The target is an HPr domain-containing protein from Fictibacillus, and the sequence used here may be just one domain of it. The binder is a 120-residue nanobody, modelled against a patch of strands and their neighbouring loops.

Target sequence: MLKEAAKMKVICRTPLFAGNAGDVVRFFEKYEERVYVKKGGHTANGKSLLGLIALSCYPDSELDVICEPHNPSFYEELFTIGIFQRLPQ

Starting nanobody: DVQLVESGGGLVQPGGSLRLSCAASGDIFSIESMGWYRQAPGKQRELVATIRRSGSTYYADSVKGRFTISRDNAKNTVYLQMNSLRPEDTAVYYCNAFVIDSDDDPYYYWGQGTLVTVSS

Co-folded model of the target and the binder:
Amino acid sequence: MLKEAAKMKVICRTPLFAGNAGDVVRFFEKYEERVYVKKGGHTANGKSLLGLIALSCYPDSELDVICEPHNPSFYEELFTIGIFQRLPQ
Amino acid sequence: DVQLVESGGGLVQPGGSLRLSCAASGDIFSIESMGWYRQAPGKQRELVATIRRSGSTYYADSVKGRFTISRDNAKNTVYLQMNSLRPEDTAVYYCNAFVIDSDDDPYYYWGQGTLVTVSS
């Protein structure tokens, strides 16, 4: 049977602070699933404004976004908010 | 790696019951949660139920009150008790394990699936 990565690698097009971080939190809060954002060795709760700001994302930062349990619709909608860009495989 | 083996699928009449089993083997201590997804023909795979290492459970709205997920830690096996089955529950049911590896990277493992058919 199949093993697959349980994360979506993305580029964050904007810094994550103030209003932009708030918009991301509001998006993640629409989902009952747990959402995590990783940058390098640091992991934040995606629904925590302070956690996202502490990641210190600069424009074009590479992040991993994790939705657990698995929800394909979450990953499809993630790219509709204008903050994240999908990385090619 | 983790291996998942499902069993318990079959043909059942509406209103009937089935119990699915999923035995996990391999790197079982890296499993953070296990669960069941299902896929009907022409539809996307959808979550049915999960159970975390902590014992916390989550159910899709469509199955709440009818399905129960449980775990036997001694056997490294999760169960899905499916009651009051409806034709809409017809699908291939997949066992899933959510795993965090030693490099803190998350993975899903999937079983091969077991067919459940609810038909009169």

Residues are numbered sequentially along each chain, not by an antibody scheme. The nanobody's CDR3 and the framework just after it run alongside target L2 to K7, pairing backbone to backbone, while CDR2 faces target E32, R34, E68 and P69. All structures and effects come from computed models and interface scores, with no experiment behind them. Mutations always refer to the nanobody, and each trial is made on, and compared with, the best design so far.

The first trial is Y107->E/Y108->T, in CDR3. Y107 rests on target K3 and A5, while Y108 pairs backbones with target E4, packs against E4, A6 and H70, and hydrogen-bonds to the backbone of C67 and H70. The pair is predicted to be very harmful, and the model finds no reliable placement for the nanobody. Removing two neighbouring rings probably takes away too much packing.

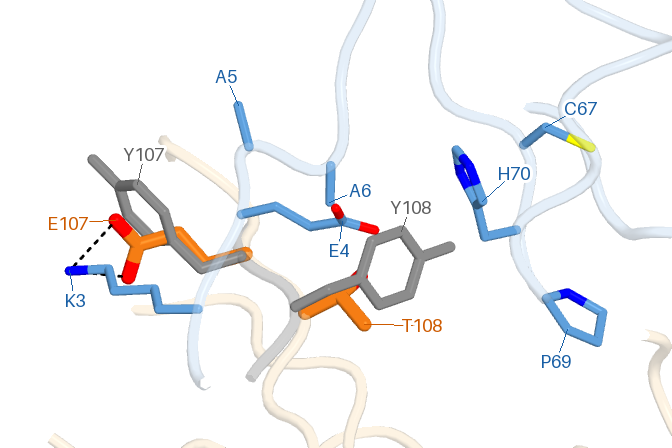
Y107->E/Y108->T beside target K3, E4, A6 and H70, with old side chains in gray, new ones in orange and target residues in blue. Here and below, any dashes link polar atoms that lie close in one sampled model; some don't hold up in repeat predictions, and the text doesn't count them.

Next comes Y58->F/F98->Y/P106->L/Y108->P. Y58 in CDR2 hydrogen-bonds to target E32. In CDR3, F98 lies on target A6 and E68, P106 pairs backbones with A6 and touches K7 and I66, and Y108 pairs with E4. The result is far inferior by the score, again without a trustworthy pose. Proline has no backbone NH to donate, so it may break the pairing at 108, though any of the four could contribute.

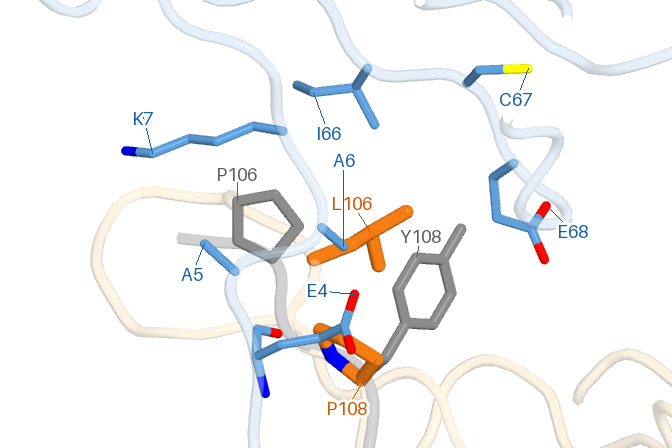
Y108->P and P106->L near target E4, A6 and I66, with the variant laid onto the earlier design's pose.

D104->N/D105->L replaces two CDR3 aspartates that form salt bridges with target K38 and K7, respectively. This is predicted to be strongly harmful, leaving the binding mode uncertain. Losing both negative charges beside these lysines is a plausible cause.

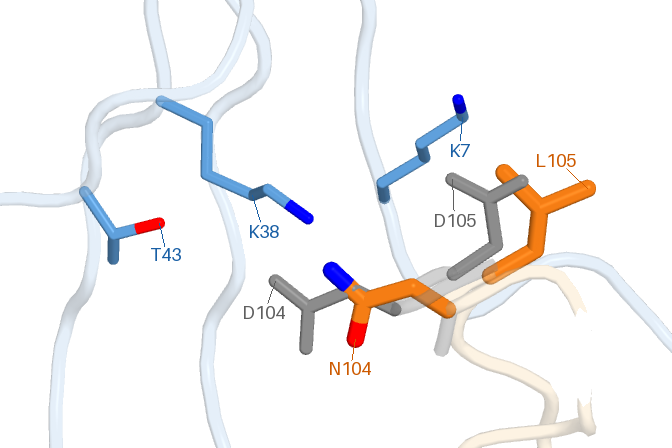
D104->N/D105->L with target K7, K38 and T43.

Y109->W enlarges a CDR3 ring that packs on target K3 and hydrogen-bonds to it. The swap is predicted to be harmless, with no gain either. Tryptophan keeps the packing but not the hydrogen bond, and the salt bridge from nanobody D1 to K3 also goes, so these polar contacts seem dispensable.

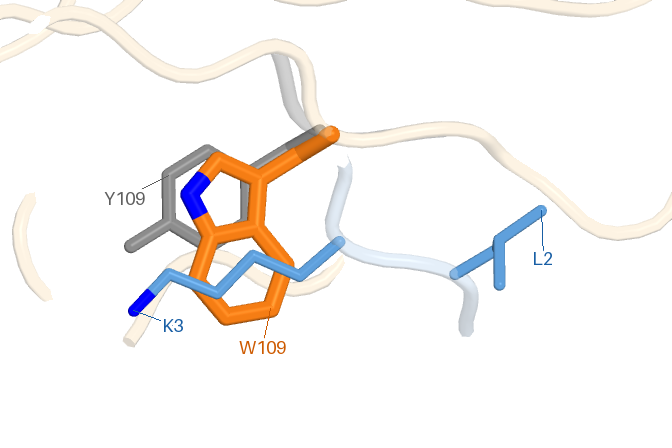
Y109->W next to target L2 and K3.

F98->H changes the ring that sits on target A6 and E68. By the score it is far inferior, and no convincing complex emerges. Histidine is smaller and more polar, which suggests that this spot needs a nonpolar surface.

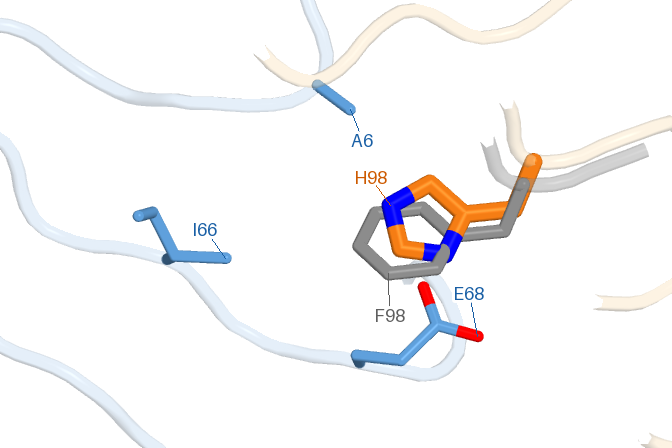
F98->H among target A6, I66 and E68.

Y107->S trims the side chain lying over target K3 and A5. The score stays about level. Serine still touches K3, and other contacts reshuffle, with nanobody F98 and I100 reaching target Y36. The ring at 107 appears optional, which casts suspicion on Y108->T in the first trial, although glutamate at 107 is never tested alone.

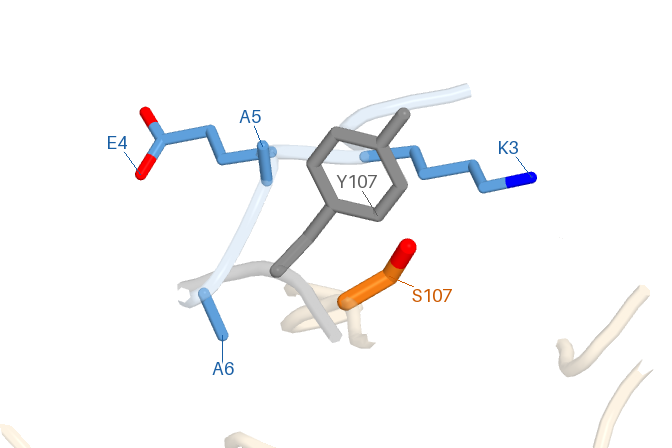
Y107->S alongside target K3 to A6.

R52->I/D105->I/P106->E/Y108->W spans two loops. R52 in CDR2 bridges to target E68 but lies against the like-charged R34. D105 bridges to target K7, and P106 and Y108 make the backbone pairs with A6 and E4. The combination is predicted to be harmful. Both pairings survive and E106 gains a salt bridge to target K38, but I52 only grazes R34, I105 has no lasting partner, and W108 lacks the tyrosine's hydrogen bonds to C67 and H70. Together, the losses apparently outweigh the gain.

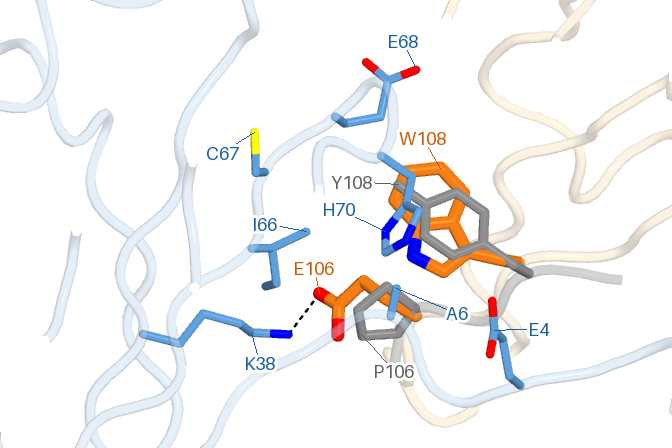
Y108->W and P106->E near target E4, A6, K38, I66 and H70.

Y58->S/P106->L alters the tyrosine on target E32 and the proline on A6, K7 and I66. The variant is far inferior by the score and has no dependable pose. Leucine at 106 has now appeared in two such cases and may fit poorly, but positions 58 and 106 change together both times.

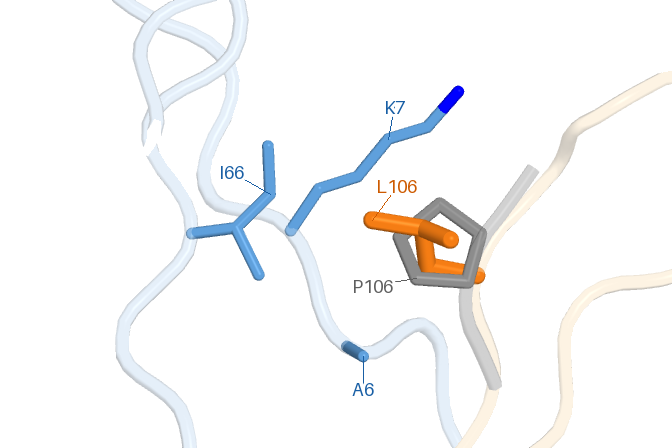
P106->L beside target A6, K7 and I66.

Y58->M, on its own, replaces the ring that packs on target E32 and hydrogen-bonds to it. This mutation is predicted to be helpful and is carried forward. Methionine gives up the hydrogen bond but touches both E32 and P69, so a flexible nonpolar chain that reaches the proline seems to be worth more.

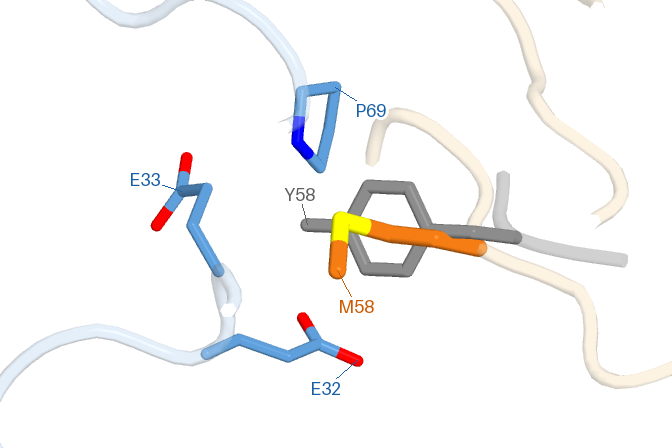
Y58->M with target E32, E33 and P69.

F98->D puts an acid in place of the ring that now covers target A6, I66 and E68. It is inferior by the score. Aspartate loses A6 and I66 and sits near the negative charge of E68, while nanobody D104 lets go of target K38. As with histidine, a polar group seems a poor substitute for this packing.

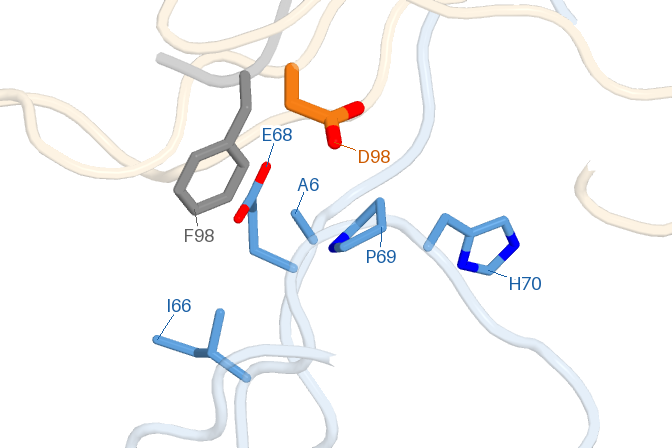
F98->D facing target A6, I66 and E68.

S54->D/M58->K makes two changes in CDR2, where S54 has no consistent target contact and M58 lies on target E32 and P69. The prediction is that the pair is harmful. D54 finds no partner, and K58 forms a salt bridge with E32 but leaves P69. An exposed salt bridge probably does not repay the lost packing.

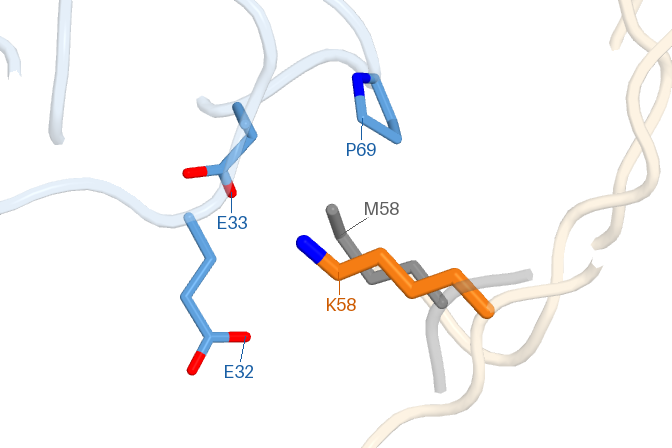
M58->K near target E32, E33 and P69.

R52->W/P106->A replaces the arginine between target R34 and E68 and the proline over A6, K7 and I66. This variant is superior by the score and becomes the best design so far. W52 spreads across R34, E68 and P69, A106 keeps the backbone pairing with A6, and nanobody S54 gains a hydrogen bond to R34. Trading charge repulsion for broad packing could explain the gain, since isoleucine at 52 hardly reached the target, but the alanine may share the credit.

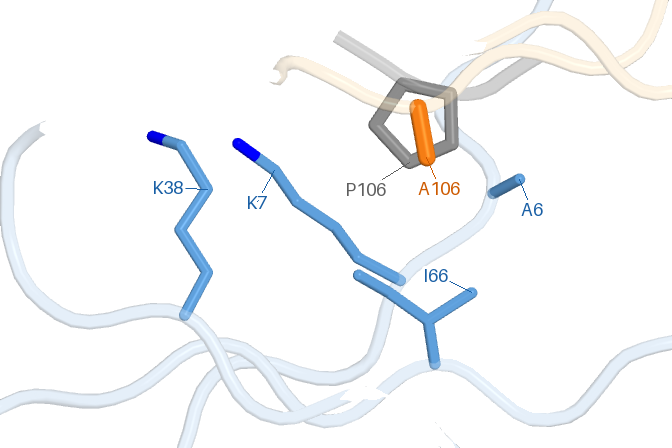
P106->A beside target A6, K7, K38 and I66.

D104->G removes a side chain that by now hydrogen-bonds to target T43 and no longer bridges to K38. It is predicted to be harmless and is not kept. Glycine just brushes K38 and T43, so the aspartate seems to add little at this stage.

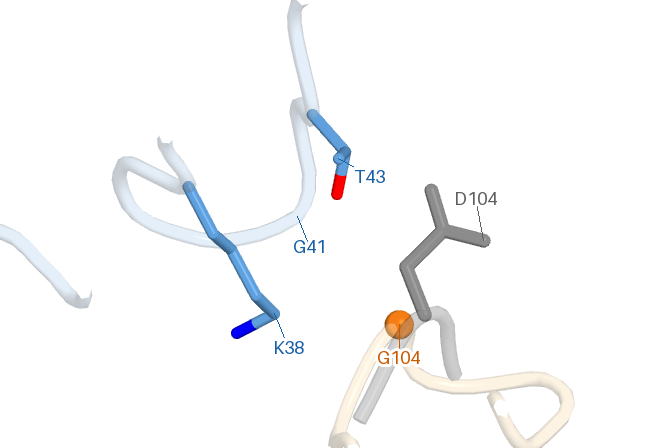
D104->G with target K38, G41 and T43.

T50->L enlarges a CDR2 residue that packs against target P69. The change is predicted to be very harmful. Leucine still touches P69, and nanobody S54 loses its hydrogen bond to target R34, but the contacts do not account for so large a drop.

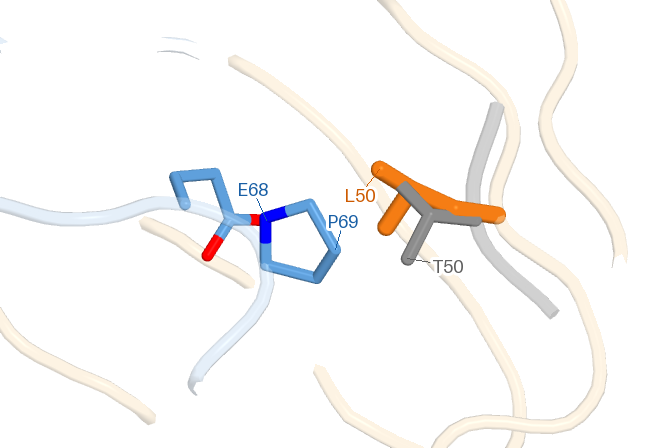
T50->L next to target E68 and P69.

S56->Y adds a ring at a CDR2 position that only skims target R34. The score is essentially unchanged. Y56 gains a hydrogen bond to target E32 while nanobody S54 loses its bond to R34, perhaps an even trade.

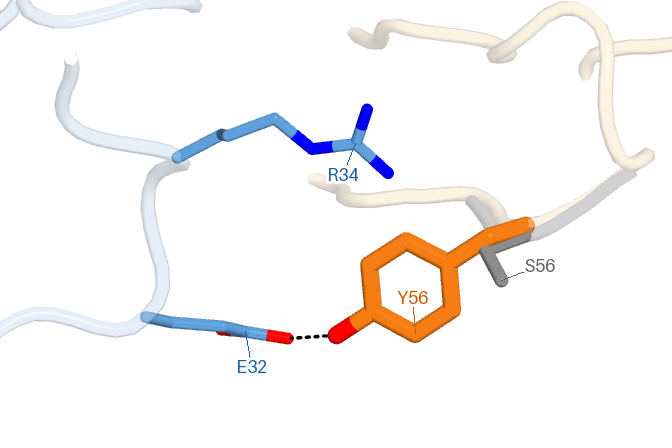
S56->Y near target E32 and R34.

F29->S/S54->D/S102->D/D104->G touches all three CDRs. F29 and S102 make no stable target contact, S54 hydrogen-bonds to target R34, and D104 to T43. The set is predicted to be helpful, and all four are carried forward. D54 now forms a salt bridge with R34, and nanobody S56 adds a hydrogen bond to it, while S29 and D102 stay clear and G104 makes only glancing contact. The salt bridge is the likeliest source of the gain, though it is not isolated. D54 had no partner while position 52 was arginine, so its value may depend on its neighbours.

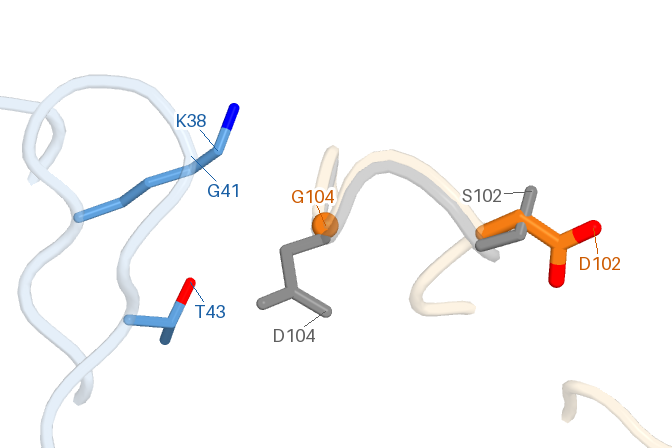
D104->G and S102->D near target K38, G41 and T43.

T50->Y returns to the threonine on target P69. Tyrosine is superior by the score and joins the best design so far. It still packs on P69, and new hydrogen bonds appear from nanobody W52 to target E68, from the G104 backbone to K38, and from Y108 to Y75. Flat aromatic rings often stack well on proline, so shape may explain why tyrosine suits a position where branched leucine does not.

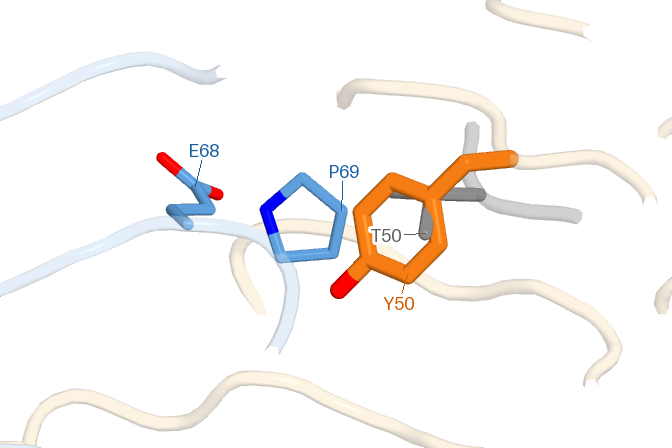
T50->Y beside target E68 and P69.

Y108->D replaces the ring that now packs on target E4, A6, H70 and Y75 and hydrogen-bonds to Y75 and the C67 backbone. The mutation is predicted to be harmful. Aspartate keeps the backbone pairing with E4 but packs only on A6, which suggests that the tyrosine side chain matters in its own right.

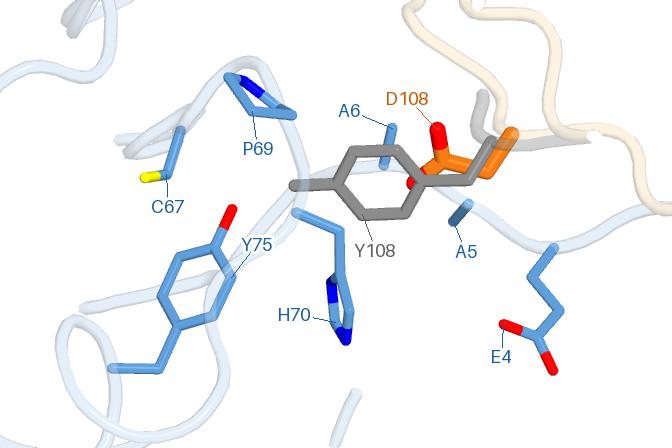
Y108->D among target E4, A6, C67, H70 and Y75.

The best design overall carries F29->S/T50->Y/R52->W/S54->D/Y58->M/S102->D/D104->G/P106->A. It is far superior to the start by the score, and its interface is modelled with confidence.

Final nanobody: DVQLVESGGGLVQPGGSLRLSCAASGDISSIESMGWYRQAPGKQRELVAYIWRDGSTMYADSVKGRFTISRDNAKNTVYLQMNSLRPEDTAVYYCNAFVIDDDGDAYYYWGQGTLVTVSS

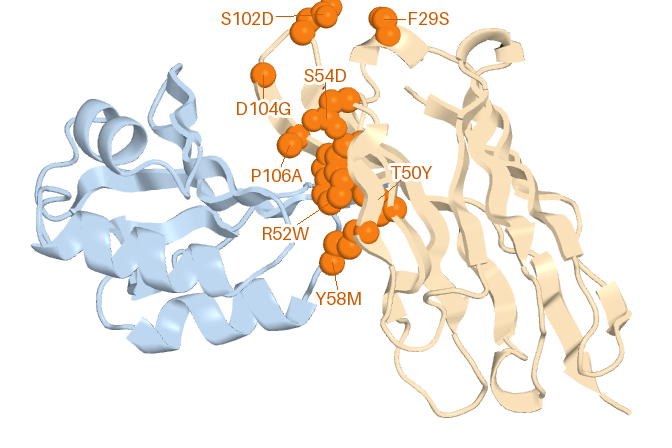
The whole final complex, with the target in pale blue, the nanobody in pale orange and side chains that differ from the start as orange spheres.

For this target, the predictions favor a nanobody that pairs its backbone with target L2, E4 and A6 through positions 110, 108 and 106. They favor tyrosine at 108, reaching H70 and Y75, and phenylalanine at 98, covering A6, I66 and E68. Around target P69 they favor aromatic or flexible nonpolar side chains: tyrosine at 50, methionine at 58 and probably tryptophan at 52. Acids seem to belong at 54, facing target R34, and at 105, which ends up bridging to K38. Positions 56, 104, 107 and 109 each tolerate the single substitution tried there.

The predictions argue against histidine or aspartate at 98, aspartate at 108 and leucine at 50. With less certainty, since these changes come in combinations, they also discourage other replacements of Y108, leucine at 106, positive charge at 52 or 58, and removing both acids at 104 and 105.